# A nanobody on the surface of YajD

The surface this nanobody covers on YajD, a putative HNH nuclease from Bacillus, runs across several helices, a short stretch of strand and the neighboring loops. It mixes acidic, basic and hydrophobic side chains.

Target sequence: MENEQLIQLIKEDKLMKFYKSKEWRALRLKAIERAKHECEHCKQEGKVTTRDTLDKRGRKTKMDVNHIKPVKTHPHLALDLDNLEYLCVRCHNIADGKDKMISSSKPKFFSEERW

Starting nanobody: AVQLQASGGGFVQPGGSLRLSCAASGFPIRRSLTGWFRQAPGKEREFVSAISLILGETYYADSVKGRFTISRDNSKNTVYLQMNSLRAEDTATYYCARWIGSYRSPGDWEKSNLVWGQGTQVTVSS

In silico complex, binder last:
């Protein structure tokens, strides 16, 4: 799917057509295979989480491929494999929450330096 | 296994230049928030510069803005710090680091959320 086609879909609020596209479905599978079917953020913390891992209530963990930079704001990265992560829903929600906090405020770490 | 290898330190006169390198292994730097910190004797480790994942947005401490430039080469999985117009107060051990997990941009976070490489000594002296 070309960038101009995707931009038009965003304008028309029809992103489901992108997510049903052959290009997206193929790339999504590549992201899952790259992650070896494990949550990438859990793996960084030394934990193994897969679609077969049970949550606290005994239910299988939901997994999905997520865009690091959103499609609506960065359509030129929509089919960039490096812009994709395979995450459990918990890690996705945590990452999404932290990105919103960071992007909406000046980093304290930088602003407190008297250098 | 070493995930971050910093190099390129040395002795330089004031006004001189050095280029530090941080070779990463085990993770792609384009998909990680990475940066540089430094520690002078008797002081706490302080932030110098960072480069964001994907877009490569750059961040600098006020003390180094205009003199230092962070960059990366994704094909070599390496982050660089070009240090120009060096001053005596830039003397420190420089550390390459990456942020763990959910940190995709610089922000208010704990130092415990960082993975550190070995340091490289930079000495600016006449």
């Amino acid at each position: 799917m070309e960038n101009e086609q995707l931009i038009q879909l965003i304008k028309e609020d029809k992103l489901m057509k992108f997510y049903k596209s052959k290009e997206w479905r193929a790339l999504r599978l590549k992201a899952i295979e790259r992650a070896k079917h494990e949550c990438e953020h859990c793996k960084q913390e030394g934990k193994v989480t897969t679609r077969d891992t049970l949550d606290k209530r005994g239910r299988k963990t939901k997994m999905d491929v997520n865009h690091i930079k959103p499609v609506k704001t960065h359509p030129h990265l929509a089919l960039d494999l490096d812009n994709l992560e395979y995450l459990c829903v918990r890690c996705h929600n945590i990452a999404d929450g932290k990105d919103k906090m960071i992007s909406s405020s000046k980093p304290k770490f930088f602003s407190e330096e008297r250098w | 296994a070493v995930q971050l290898q910093a190099s390129g330190g040395g002795f330089v006169q004031p006004g001189g230049s050095l280029r530090l390198s941080c070779a990463a292994s085990g993770f792609p730097i384009r998909r990680s928030l990475t940066g540089w910190f430094r520690q002078a004797p008797g002081k706490e480790r302080e932030f110098v510069s960072a480069i964001s994942l994907i877009l490569g947005e750059t961040y600098y401490a006020d003390s180094v803005k205009g003199r230092f430039t962070i960059s990366r080469d994704n094909s070599k999985n390496t982050v660089y710090l070009q240090m120009n117009s060096l001053r005596a107060e830039d003397t420190a051990t420089y550390y390459c680091a990456r942020w763990i997990g959910s940190y995709r941009s610089p922000g208010d976070w704990e130092k415990s959320n960082l993975v550190w490489g070995q340091g490289t000594q930079v000495t600016v002296s006449s």

All structures and effects of edits here come from computational prediction rather than measurement. Residues are numbered sequentially along each chain, without an antibody numbering scheme.

## Along CDR3

The binder's Ile100, in the third binding loop (CDR3), only grazes the target's Gln44. Can I100Y be regarded as beneficial? No, it is predicted to be highly detrimental. The variant has no reliable placement on the target. The larger aromatic ring may not fit, though such a light original contact explains little.

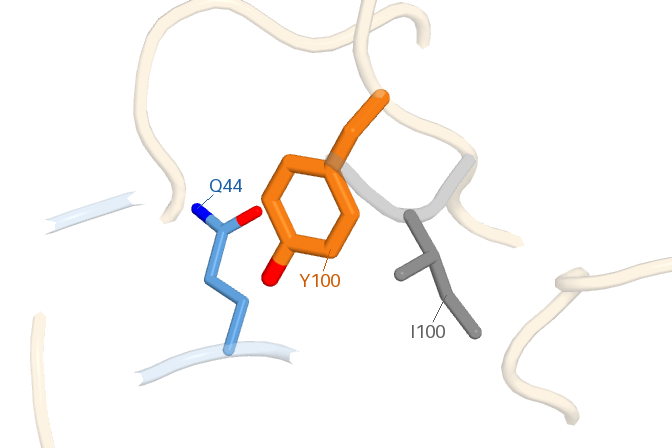
I100Y laid onto the earlier pose, with the old side chain in gray, the new one in orange and the target's Gln44 in blue. These views use one predicted model apiece and draw its polar contacts as dashes; the text counts only contacts that most of the models share.

The binder's Glu110 has no stable contact with the target. Would E110S be preferred over the starting design? Yes, it is predicted to bind better, and the edit is carried forward. Serine makes no stable contact either, but the pose shifts and the binder's Tyr59 leaves the target's Phe110. The contacts do not explain the gain, although shedding a negative charge may help.

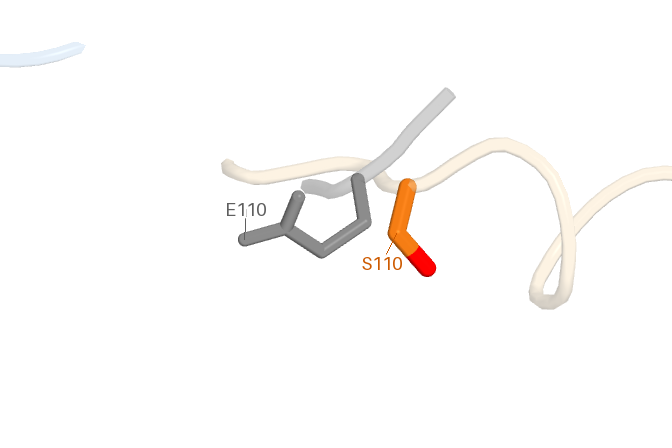
E110S, with no target residue close enough to be drawn.

## Where CDR1 and CDR2 meet the target

In CDR1, the binder's Arg31 forms a salt bridge with the target's Glu40 and hydrogen bonds to the backbone of Asp82 and Leu84. It also rests against the target's Asp82 and the like-charged Arg34. Is R31N a stronger or weaker binder than the best design so far? Much weaker, by prediction. No dependable pose emerges, probably because the short, neutral asparagine cannot span that network.

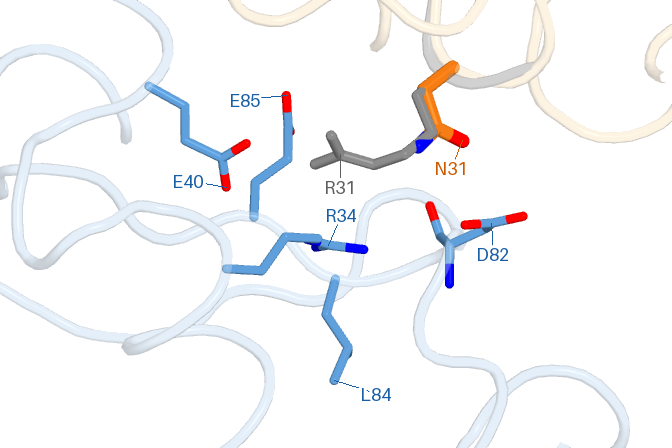
R31N laid onto the earlier pose, near the target's Arg34, Glu40, Asp82 and Leu84.

The binder's Ile54, in CDR2, nestles among the target's Ile68, Lys69, Leu77 and Asp82. Is the nanobody a worse binder after I54W? Yes, it is expected to bind far worse. It cannot be placed with confidence, which suggests that tryptophan is too bulky for this niche.

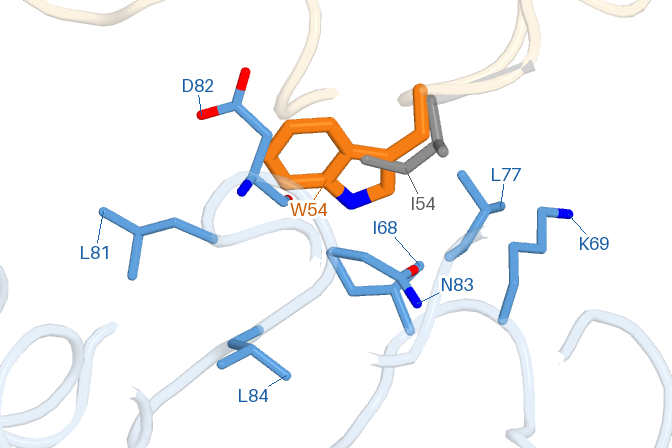
I54W laid onto the earlier pose, among the target's Ile68, Lys69, Leu77 and Asp82.

The binder's Tyr59, also in CDR2, now lacks a consistent target partner. Does Y59F help it engage the target? No, the computed effect is detrimental. Phenylalanine lies against the target's Pro107, while the binder's Ile54 loses touch with the target's Asp82. The missing hydroxyl may have helped position CDR2.

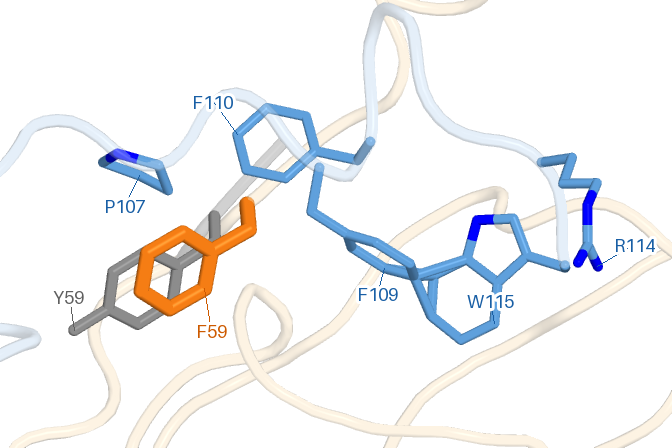
Y59F with the target's Pro107, Phe109, Phe110, Arg114 and Trp115.

Back in CDR1, the binder's Arg30 forms salt bridges with the target's Asp80 and Asp82. Would R30H be preferred over the best design so far? No, the arginine version is predicted to bind far better. Histidine touches Asp82 and hydrogen bonds to it, and the pose shifts, bringing the binder's framework Phe47 against the target's Trp115. A mostly neutral ring seems a poor substitute for a positive charge between two carboxylates.

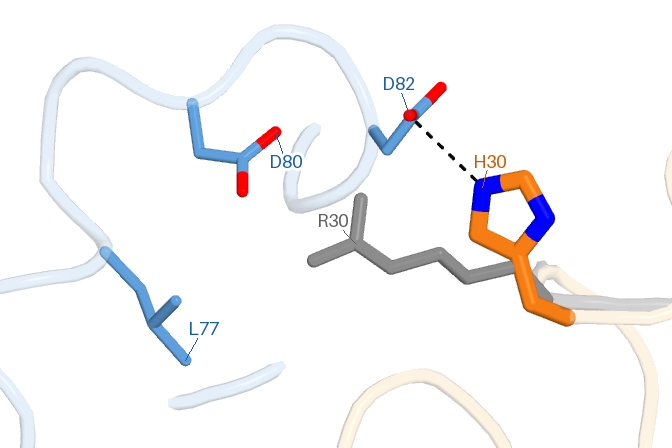
R30H beside the target's Leu77, Asp80 and Asp82.

## The start of CDR3

The binder's Arg98 just brushes the target's Gln44. Does R98N make a stronger or weaker binder? A far weaker one, as modelled. Asparagine holds no contact, and the nanobody shifts. Its Arg31 loses both hydrogen bonds to the target backbone, and its Leu55 trades the target's Lys69 for Leu77. Arg98 may therefore help set the orientation that the other loops rely on.

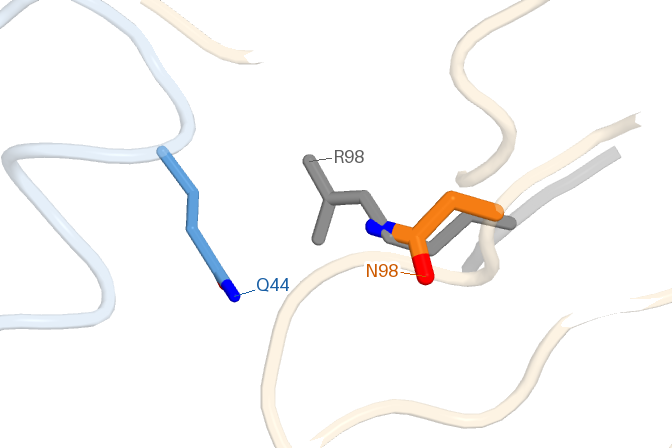
R98N near the target's Gln44.

R98Y puts an aromatic ring in place of that same arginine beside the target's Gln44. Is binding worse? Yes, it is predicted to be far worse. No convincing pose is found, so size alone apparently cannot replace arginine's charge or flexibility.

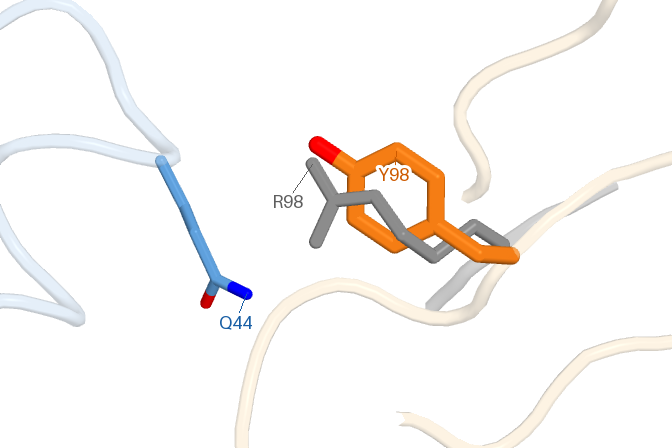
R98Y near the target's Gln44.

Next door, the binder's Trp99 makes no lasting contact with the target. Can W99H be counted as beneficial? No, the prediction is strongly unfavorable. Histidine finds no partner either, and the pose moves. The binder's Gly101 loses its backbone hydrogen bond to the target's Gln44, and its Ser102 leaves the target's Ala95. Meanwhile its Ala50 meets the target's Phe109, and its Arg104 gains a salt bridge to the target's Asp99. Tryptophan plausibly supports the shape of CDR3 from within.

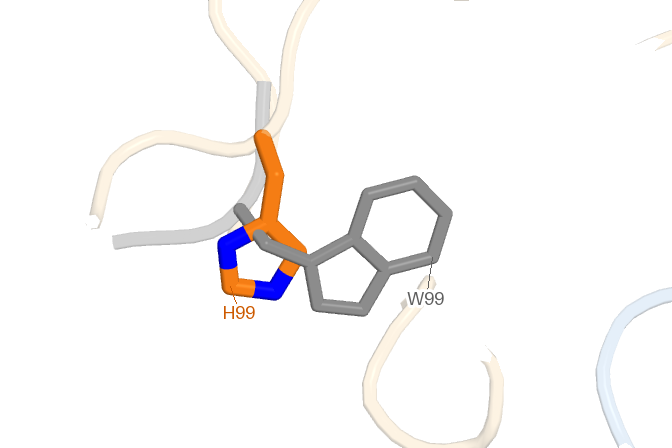
W99H, with no target residue close enough to be drawn.

## CDR1 and the acidic patch

The binder's Pro28 sits in CDR1 without a stable target contact. Would P28K be preferred over the best design so far? Yes, it is predicted to bind better, and it is carried forward alongside E110S. Lysine forms a salt bridge with the target's Asp82, and the pose adjusts. The binder's Ile54 exchanges the target's Leu77 for Asn83, its Ile100 reaches the target's Glu45, and its Arg104 pairs with the target's Asp99. Its Arg31 also stops pressing on the target's Arg34. Extra positive charge at an acidic patch is the likely benefit, though removing proline may also relax the loop.

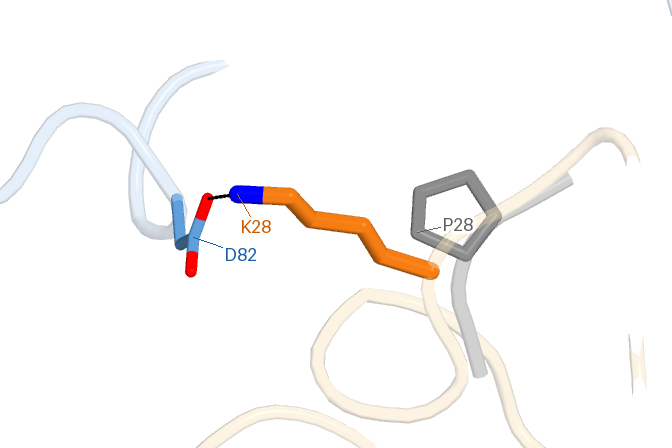
P28K beside the target's Asp82.

With Lys28 in place, the binder's Arg30 still bridges the target's Asp80 and Asp82. Is the R30I variant stronger or weaker? Much weaker, according to the prediction. Isoleucine leans on Asp82 but cannot pair with its charge. The binder also loses the Lys28 salt bridge and both Arg31 hydrogen bonds to the target backbone, suggesting that Arg30 steadies its neighbors.

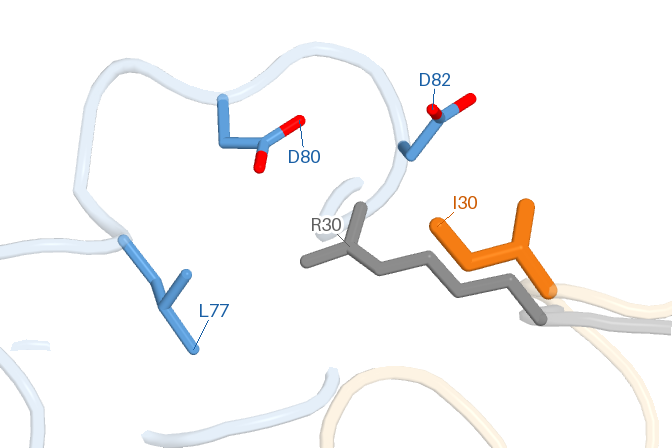
R30I beside the target's Leu77, Asp80 and Asp82.

The binder's Arg31 still links the target's Glu40 to the backbone of Asp82 and Leu84, close to the target's positive Arg34. Is the nanobody a worse binder after the charge reversal R31E? Yes, it is expected to be far worse. There is no trustworthy pose. Any attraction to Arg34 is probably outweighed by the lost hydrogen bonds and by repulsion from Glu40 and Asp82.

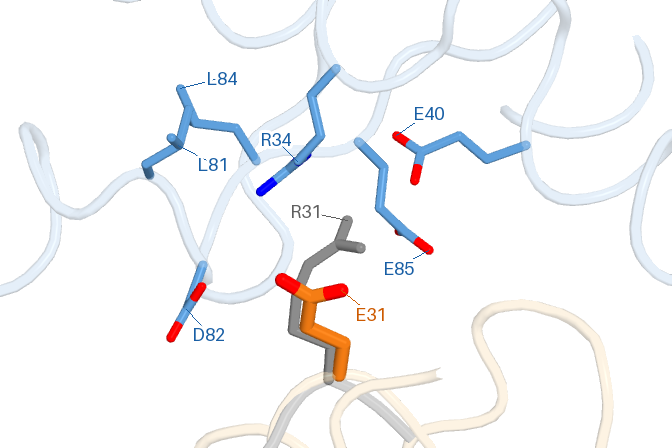
R31E laid onto the earlier pose, near the target's Arg34, Glu40, Asp82 and Leu84.

## Across the three loops

In the best design so far, the binder's Arg98 rests against the target's Gln44. Is R98N beneficial now that Lys28 is present? No, it is computed to be detrimental, though less severely than before. Asparagine loses that contact and the pose shifts. The binder's Ile54, Ile100 and Ser102 part from the target's Asn83, Glu45 and Ile94, respectively, while its Arg31, Phe47 and Ile54 meet the target's Arg34, Phe110 and Leu77. Again, arginine appears to help orient the interface.

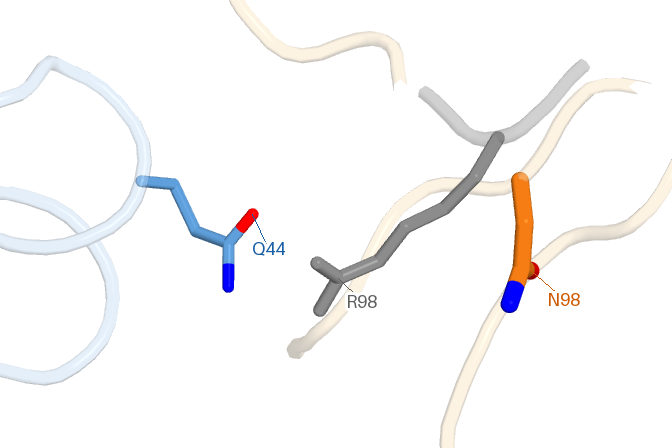
R98N with the target's Gln44.

The binder's Ile54 now touches the target's Ile68, Lys69, Asp82 and Asn83. Would the I54T variant be preferred? No, isoleucine is predicted to bind far better. The variant has no well-defined placement. Threonine is similarly branched but smaller and polar, so together with the tryptophan result this suggests a need for a medium-sized hydrophobic side chain.

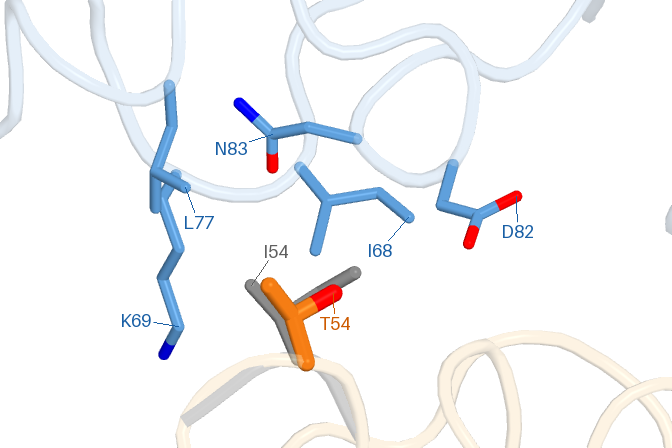
I54T laid onto the earlier pose, among the target's Ile68, Lys69, Asp82 and Asn83.

The binder's Ser110 in CDR3 remains without a steady partner. Is S110M stronger or weaker than the best design so far? Neither: its predicted binding is about on par, and serine stays. Methionine also makes no stable contact. That two such different neutral residues perform alike fits the idea that the earlier gain came from removing glutamate.

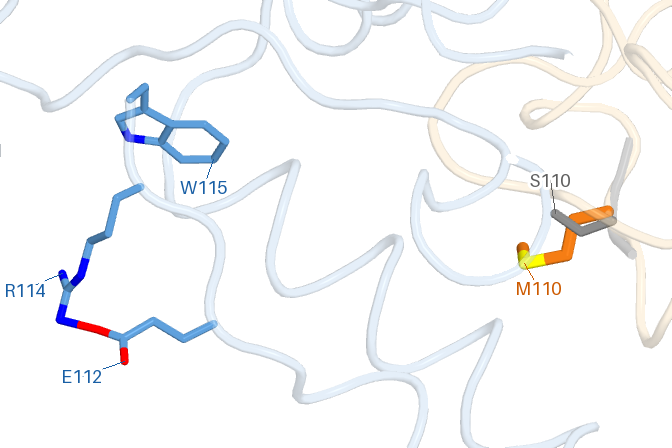
S110M with the target's Glu112, Arg114 and Trp115.

The binder's Arg30 pairs with the target's Asp80 and Asp82, sharing the latter with the binder's Lys28. Is binding worse after R30H in this setting? Yes, modelled binding is far worse. Histidine again touches and hydrogen bonds to Asp82 without either salt bridge. The binder's Ile54 also loses the target's Lys69 and Asn83, and its Leu55 loses the target's His74. The nearby lysine apparently cannot cover for arginine.

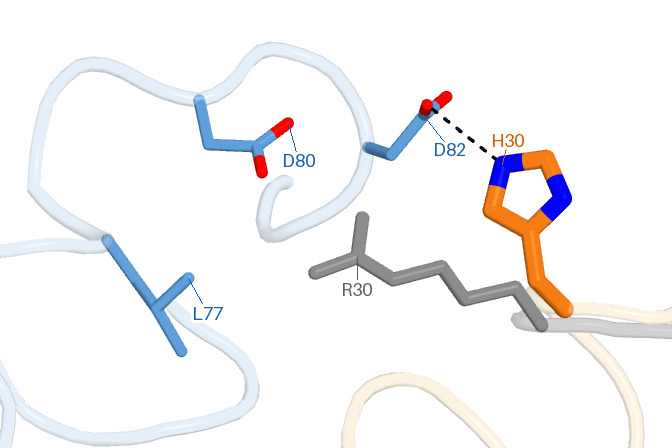
R30H with the target's Leu77, Asp80 and Asp82.

The binder's Trp109, in CDR3, has no persistent target contact. Can W109N be regarded as beneficial? No, it is predicted to be inconsequential, and tryptophan stays. Asparagine gains no contact, and the binder's Leu55 slips off the target's His74 at no evident cost. This tryptophan seems to have little supporting role.

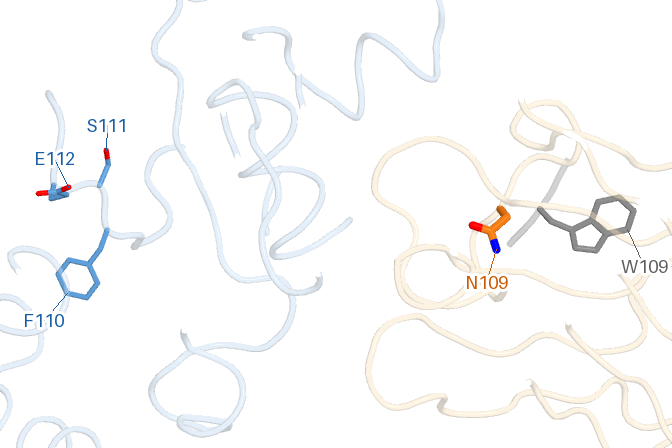
W109N with the target's Phe110, Ser111 and Glu112.

## The whole interface

The best design overall carries P28K and E110S. It is predicted to bind far better than the start, with a confidently modelled interface.

Its sequence: AVQLQASGGGFVQPGGSLRLSCAASGFKIRRSLTGWFRQAPGKEREFVSAISLILGETYYADSVKGRFTISRDNSKNTVYLQMNSLRAEDTATYYCARWIGSYRSPGDWSKSNLVWGQGTQVTVSS

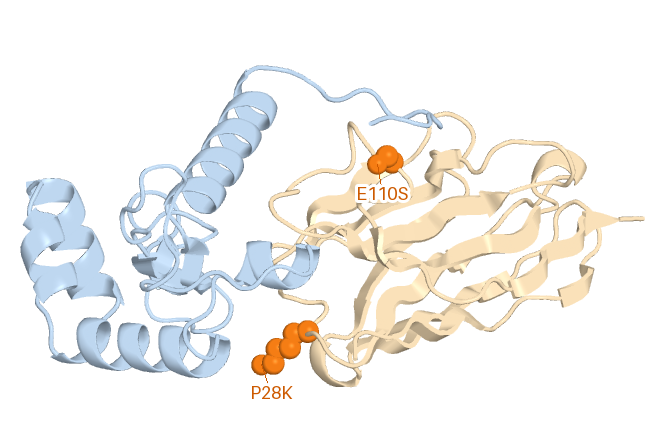
The whole final complex, with the target in pale blue, the binder in pale orange and the side chains changed from the start as orange spheres.

The predictions favor a positively charged CDR1 facing YajD's acidic patch. The binder's Lys28 pairs with the target's Asp82, its Arg30 with the target's Asp80 and Asp82, and its Arg31 with the target's Glu40 and nearby backbone. In CDR2 they favor a medium-sized hydrophobic residue, Ile54, against the target's Ile68 and Lys69, flanked by the binder's Leu53 and Leu55.

In CDR3, Arg98, Ile100 and Gly101 gather at the target's Gln44, while the binder's Arg104, which no variant alters, pairs with the target's Glu85 and Asp99. The binder's Trp99 and Tyr59 appear worth keeping even without steady contacts. Its position 109 tolerates asparagine, and position 110 does about equally well with serine or methionine.

On the binder, the predictions argue against giving up arginine at 30, 31 or 98, placing a bulky aromatic at 54 or 100, making 54 small and polar, or leaving glutamate at 110.